Designing a minibinder for S-adenosylmethionine decarboxylase proenzyme

An exposed protein strand offers backbone groups that water already satisfies. A binder must replace that water with hydrogen bonds of its own while accommodating the side chains around them. Here those include lysines, arginines and threonines, with a few hydrophobic residues among them. The target is S-adenosylmethionine decarboxylase proenzyme from Veillonellaceae.

Target sequence: MSNYTGKHILLDCYGCKTEHIQSKESLLSIITAISKTIKIELIKTEESLTEEEVILAGFGLRSQVCIHAYPQLNYVAADIYTFEVGFNPTQAIQIMRKTLAAEKIRATSIRRGNIDAHPDMKPTTKSKTTTLRKVKNVGRQINQARKKFVSTIRKKTI

Starting binder: NKKVEKAIAENVKEFKKFVKEMEKELEESDSDSEIEEADLQIEIWEDKNGDPVYVIVKTTLEIN

Predicted structure:
Amino acid sequence: MSNYTGKHILLDCYGCKTEHIQSKESLLSIITAISKTIKIELIKTEESLTEEEVILAGFGLRSQVCIHAYPQLNYVAADIYTFEVGFNPTQAIQIMRKTLAAEKIRATSIRRGNIDAHPDMKPTTKSKTTTLRKVKNVGRQINQARKKFVSTIRKKTI
Amino acid sequence: NKKVEKAIAENVKEFKKFVKEMEKELEESDSDSEIEEADLQIEIWEDKNGDPVYVIVKTTLEIN
């Protein structure tokens, strides 16, 4: 595969129960399930424990997984950064969502770390933004791609 | 630049495929969960030969 960029998955997890995220052992179990599912061999882990925060980071070849848990806030910030060929973002988001048991998540997938970029490149910027939103209809639910639904559930949009 | 416009179209297609794949996974594992919003942001530069260089390709999903 000739994609020369890394994949960075950021997950903001809200409504995580304190007992699920309050210990190194819980996070170790979570990071192990994540690494197995996404097929990244972690060769080292490191932790940081404070009164307010439980951090567990796993490191592998060309990859890392990191979990920052705030047990009293019911919140986790987690990320995966990898250059591994065949990495599946959907699978990664799903295992992270399931193991952290959040009530609501924001998942961001970023392509970054372009190895082929050079300082002497002539930049000409082109930009595109595309947004799909779920529209709620009383009495039935219609899942997207319909232009009339573009307008409509807008908690943090525009 | 046709190469850059083609790269944009390909990323939009991949974004829609990703959203559809994620929706399928949510329905199969937890039919009460759904994507409330999906957003794609792309910034592409081009090199001196006119080939696309991706600066930012960012997909954000809000899932409840």

All structures and outcomes here are computed predictions, with nothing measured. The 64-residue binder begins with its first strand paired along target Lys126 to Lys134, its second along target Ile105 to Arg111, and its helix against the target helix bearing Thr90 and Gln94. Mutations are always in the binder, and each variant is compared with the parent sequence, the best design so far.

The first variant changes glutamate 36 to aspartate, isoleucine 44 to valine and threonine 60 to isoleucine, which is predicted to destabilize the complex greatly. In the parent, Glu36 forms a salt bridge with target Lys104, Ile44 pairs with the Lys126 backbone, and Thr60 hydrogen-bonds to Thr108. The variant has no reliable bound structure, so the cause cannot be located.

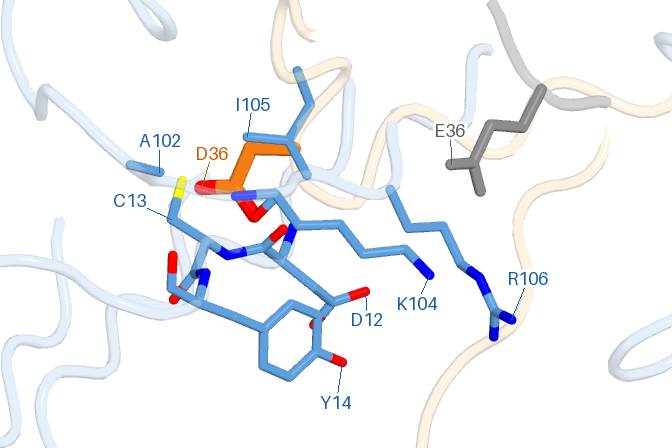
Glutamate 36 to aspartate, overlaid on the parent pose near target Lys104 and Arg106, with the old side chain gray, the new one orange and target residues blue. Dashes in these pictures mark polar contacts in a single prediction; the discussion ignores those that don't recur across predictions.

Changing valine 12 to glutamate, lysine 16 to phenylalanine and tyrosine 54 to asparagine favors predicted binding. Val12 only grazed the target, whereas Glu12 forms a salt bridge with target Lys128. Phe16 lies against Thr130 and Leu132, where lysine had no lasting contact, and Asn54 gives up a marginal touch on Asn114. Binder Glu46 also gains a backbone bond to target Thr124 and a salt bridge with Lys126. Charge pairing and hydrophobic burial plausibly both help. This becomes the parent sequence.

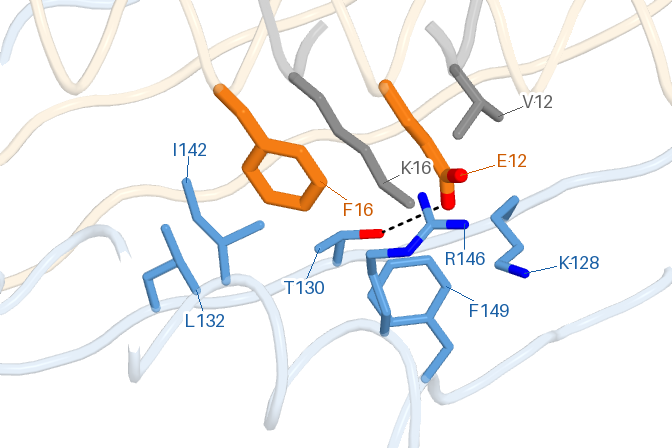
Valine 12 to glutamate and lysine 16 to phenylalanine, with target Lys128, Thr130 and Leu132.

With valine 19 to proline and valine 53 to phenylalanine, predicted affinity falls sharply. Binder residue 19 leaves target Leu132 for Ile142, and residue 53 moves from Pro119 to Pro123. The helix also loses its Glu12 salt bridge and Phe15 packing. Proline lacks an amide hydrogen and may disrupt this helix.

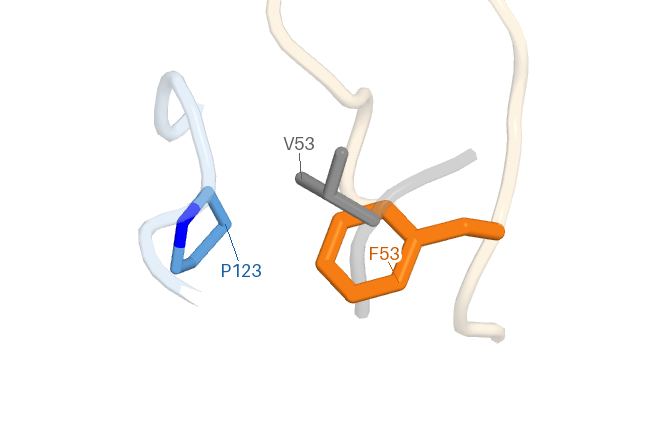
Valine 53 to phenylalanine beside target Pro123, with the parent overlaid on the new pose.

Swapping asparagine 11 to phenylalanine and phenylalanine 16 to leucine is expected to give a weaker binder. Residue 11 trades a hydrogen bond to target Arg111 for packing, while Leu16 scarcely reaches Leu132 and leaves Thr130. The smaller side chain probably covers this patch less well.

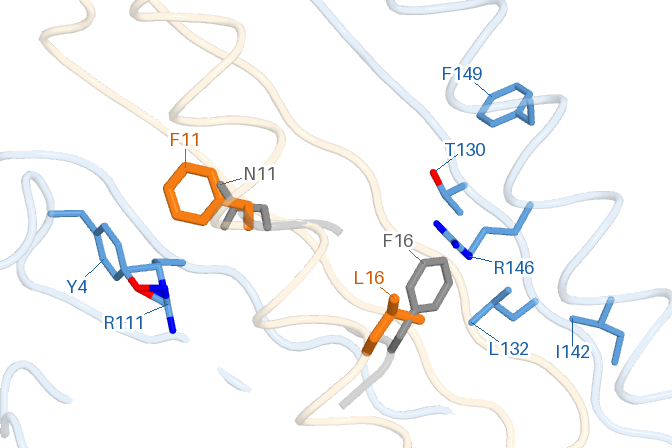
Asparagine 11 to phenylalanine and phenylalanine 16 to leucine, with target Arg111, Thr130 and Leu132.

For glutamate 46 to tyrosine with threonine 60 to glutamate, the prediction is a loss of affinity. Tyr46 keeps the backbone bond to target Thr124 but cannot form the salt bridge with Lys126. Glu60 gains one with Arg106 while losing the hydrogen bond to Thr108. A new charge pair need not repay the contacts given up.

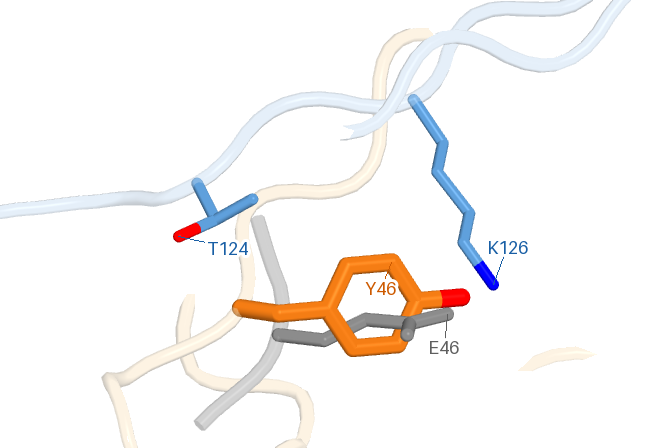
Glutamate 46 to tyrosine near target Thr124 and Lys126, with the parent overlaid on the new pose.

Under leucine 26 to valine and glutamate 62 to aspartate, computed affinity moves upward. Both shorter side chains keep their partners, Val26 against target Arg97 and Asp62 paired with Arg106. Binder Ser29 gains a hydrogen bond to Arg97 as Asp30 loses its salt bridge there. These contacts do not clearly explain the gain. Both mutations enter the parent sequence.

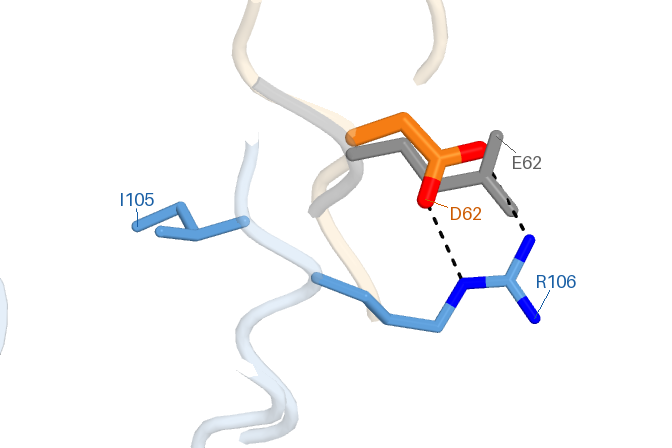
Glutamate 62 to aspartate near target Ile105 and Arg106, with the parent overlaid on the new pose.

Together, isoleucine 8 to tyrosine, glutamate 43 to tyrosine and glutamate 46 to phenylalanine destabilize the modelled complex. Residue 8 still rests on target Lys128, and residue 43 shifts from Thr125 to Ser127. Phe46 spreads across Thr124 to Lys126 but forfeits the salt bridge, suggesting that added packing is a poor substitute for charge here.

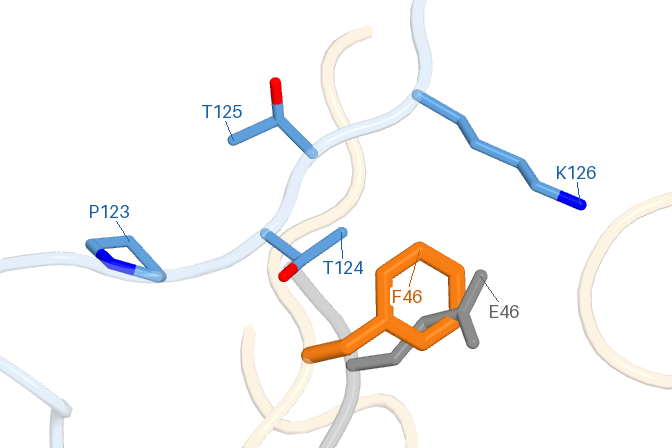
Glutamate 46 to phenylalanine, with target Pro123 through Lys126.

The combination of glutamate 23 to serine, valine 26 to glutamine and glutamate 46 to leucine disfavors predicted binding. Ser23 adds only a faint contact with target Val135. Gln26 leaves Arg97, binder Ser29 loses its hydrogen bonds to Gln94 and Arg97, and Leu46 cannot pair charges with Lys126. Either affected region could be responsible.

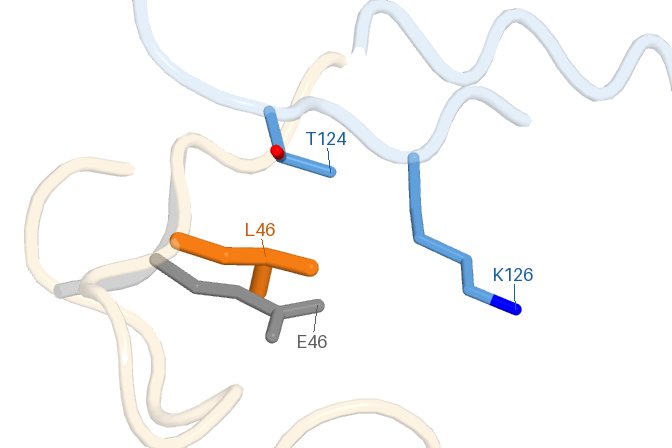
Glutamate 46 to leucine near target Thr124 and Lys126, with the parent overlaid on the new pose.

With alanine 38 to histidine and glutamate 46 to leucine, predicted affinity drops steeply. Their backbone bonds to target Leu132 and Thr124 vanish, along with the Lys126 salt bridge. Binder Ile44 now pairs with target Thr125, suggesting a slipped strand. Leu46 kept its backbone bond in the previous variant, so His38 may contribute to the slip.

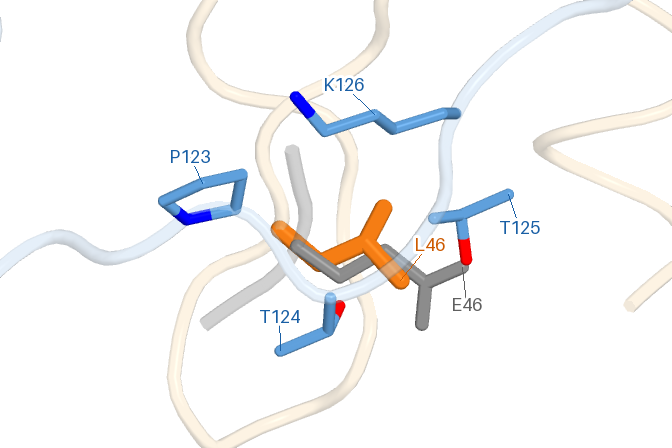
Glutamate 46 to leucine, with target Pro123 through Lys126.

Swapping glutamate 43 to glutamine and asparagine 54 to methionine is expected to leave a far weaker binder. In the parent, Glu43 rests on target Thr125 and Asn54 brushes Asn114. No dependable pose emerges, and such modest contacts do not explain why.

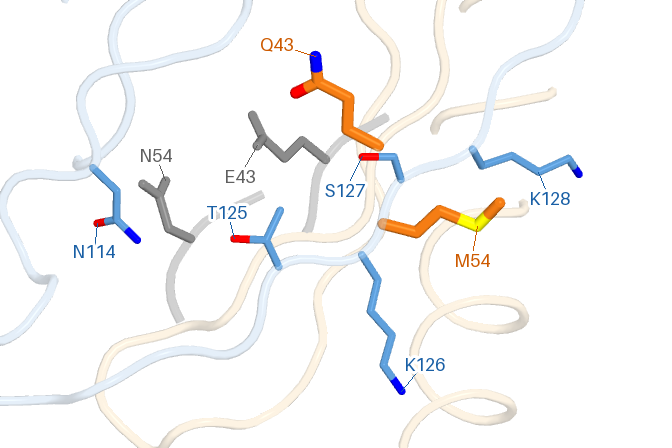
Glutamate 43 to glutamine and asparagine 54 to methionine, overlaid on the parent pose near target Thr125 and Asn114.

For glutamate 21 to arginine, methionine 22 to phenylalanine and valine 26 to alanine, the prediction is lower affinity. Arg21 loses the hydrogen bond to target Thr90, and Ala26 no longer packs against Arg97. Phe22 adds contact with Gln94, but binder Phe18 leaves Ile93. The helices seem to fit less well despite new polar contacts from the adjoining binder loop.

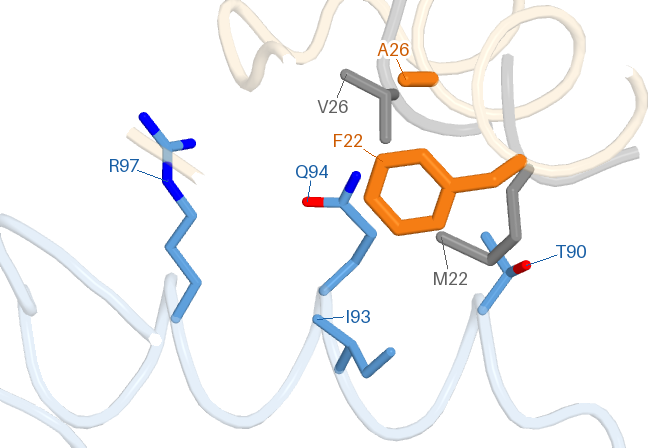
Methionine 22 to phenylalanine and valine 26 to alanine, with target Thr90, Ile93, Gln94 and Arg97.

Under glutamate 37 to glutamine and aspartate 47 to tyrosine, computed affinity moves far downward. Glu37 formed a salt bridge with target Arg133, while Asp47 had no persistent contact. Removing negative charge may hurt against this basic surface, but without a credible pose that remains an inference.

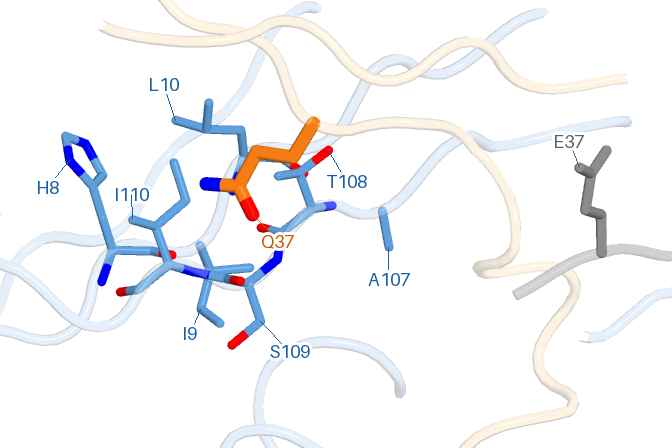
Glutamate 37 to glutamine, overlaid on the parent pose, with target His8 to Leu10 and Ala107 to Ile110.

Changing phenylalanine 16 to lysine, glutamine 41 to arginine and leucine 61 to aspartate strongly destabilizes the predicted complex, leaving no trustworthy pose. Phe16 covered target Thr130 and Leu132, Gln41 grazed Lys128, and Leu61 paired with the Ala107 backbone. Lys16 was tolerated at the start, so suspicion falls more on arginine beside a target lysine, or on aspartate, a poor strand former.

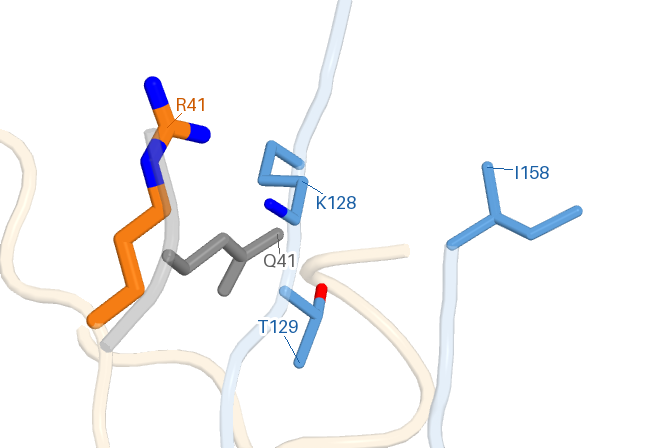
Glutamine 41 to arginine, overlaid on the parent pose near target Lys128 and Thr129.

Valine 26 to glutamate with glutamate 34 to aspartate strongly disfavors modelled binding. Both new residues form salt bridges with target Arg97, where valine had packed and Glu34 had no stable contact. However, binder Glu25 and Ser29 lose their bonds to Gln94, and Glu12 loses Lys128. Satisfying one arginine apparently costs contacts along the helix.

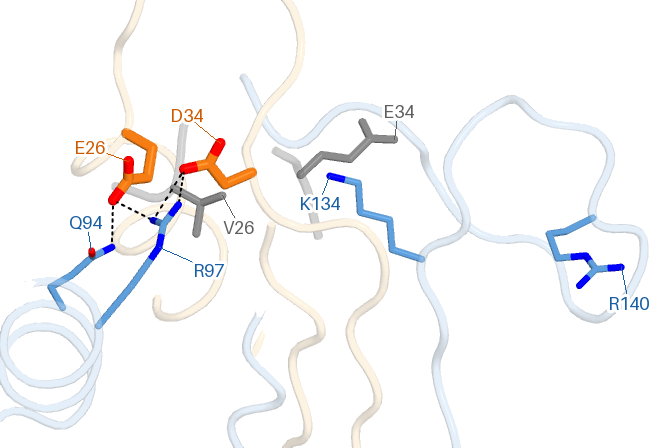
Valine 26 to glutamate and glutamate 34 to aspartate, with target Gln94 and Arg97.

With aspartate 30 to isoleucine, valine 55 to tryptophan and isoleucine 63 to tyrosine, predicted affinity falls sharply. Asp30 and Val55 lightly touched target Arg97 and Arg111, while Ile63 fitted against Arg97 and Ile105. The larger rings may crowd the second strand, though no convincing pose is available to check.

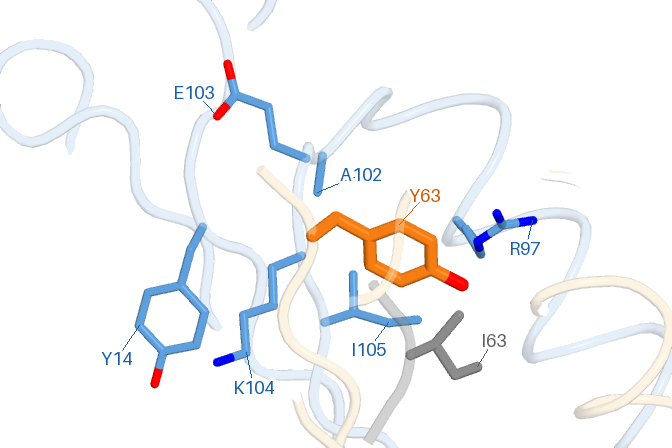
Isoleucine 63 to tyrosine, overlaid on the parent pose near target Arg97 and Ile105.

Swapping asparagine 11 to alanine and glutamate 12 to threonine is expected to leave an about equally good binder. The hydrogen bond to target Arg111 and salt bridge with Lys128 disappear, while Thr12 meets Phe149. Those polar contacts therefore seem replaceable. The parent sequence is retained.

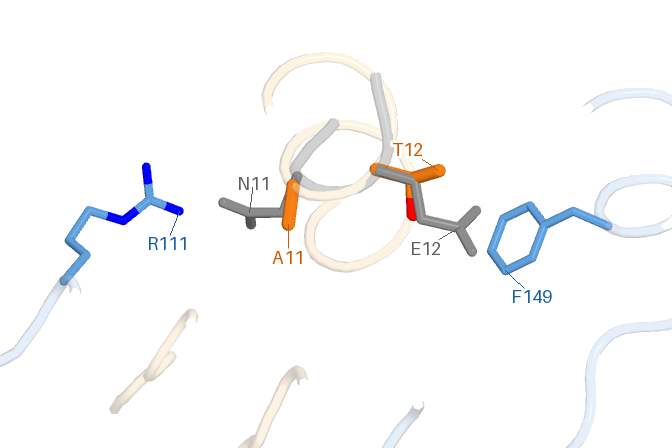
Asparagine 11 to alanine and glutamate 12 to threonine near target Arg111 and Phe149, with the parent overlaid on the new pose.

For methionine 22 to tyrosine, serine 29 to aspartate and alanine 38 to tyrosine, the prediction is a large loss of affinity. The pose shifts. Tyr22 leaves target Ile93 and hydrogen-bonds to Gln94, while Asp29 abandons Gln94 and Arg97 for Lys98. Tyr38 touches Leu132, but the backbone bond there is gone, so side-chain contacts may have come at the expense of strand pairing.

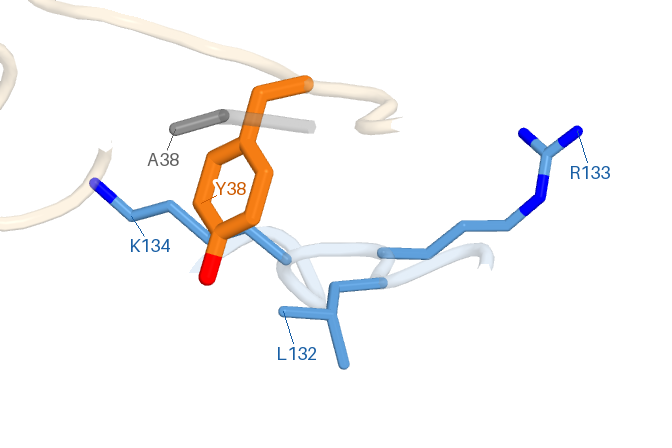
Alanine 38 to tyrosine, with target Leu132, Arg133 and Lys134.

Under alanine 38 to tyrosine and threonine 59 to isoleucine, computed affinity moves upward. Here Tyr38 packs against target Leu132 and keeps the backbone bond. Ile59, well suited to a strand, preserves pairing with Ser109, and binder Leu61 gains packing on Ala107. Tyrosine is evidently tolerated in this context, though neither mutation alone can take the credit. Both are kept.

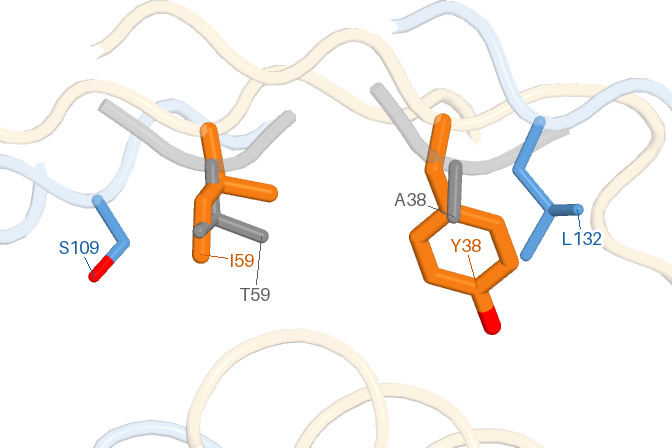
Alanine 38 to tyrosine and threonine 59 to isoleucine, with target Leu132 and Ser109.

This variant is the best overall, with a confidently modelled interface and far better predicted binding than the start. It carries Glu12, Phe16, Val26, Tyr38, Asn54, Ile59 and Asp62.

Final binder: NKKVEKAIAENEKEFFKFVKEMEKEVEESDSDSEIEEYDLQIEIWEDKNGDPVNVIVKITLDIN

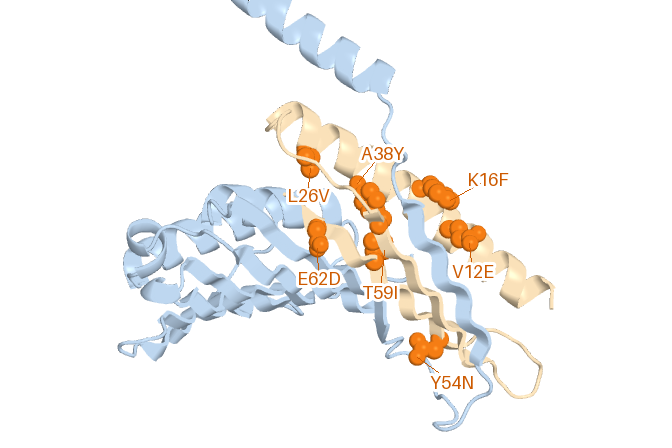
The final complex, with the target pale blue, the binder pale orange and side chains changed from the start as orange spheres.

The predictions favor a binder that preserves backbone pairing on both sides, along target Thr124 to Lys134 and Ile105 to Arg111. Target Leu132 suits a hydrophobic cluster, supplied by binder Phe15, Phe16, Val19 and Tyr38. The target helix is best met by Phe18 and Met22 near Thr90 and Ile93, valine at 26, and Ser29 bonding to Gln94. Acidic side chains at binder positions 37, 46 and 62 complement target Arg133, Lys126 and Arg106.

The predictions discourage replacing Glu46 with uncharged residues, putting proline in the helix, placing aromatics at 22, and adding charge pairs that displace existing contacts. Because these mutations all come in combinations, each preference is an inference, most persuasive where it recurs, as at position 46.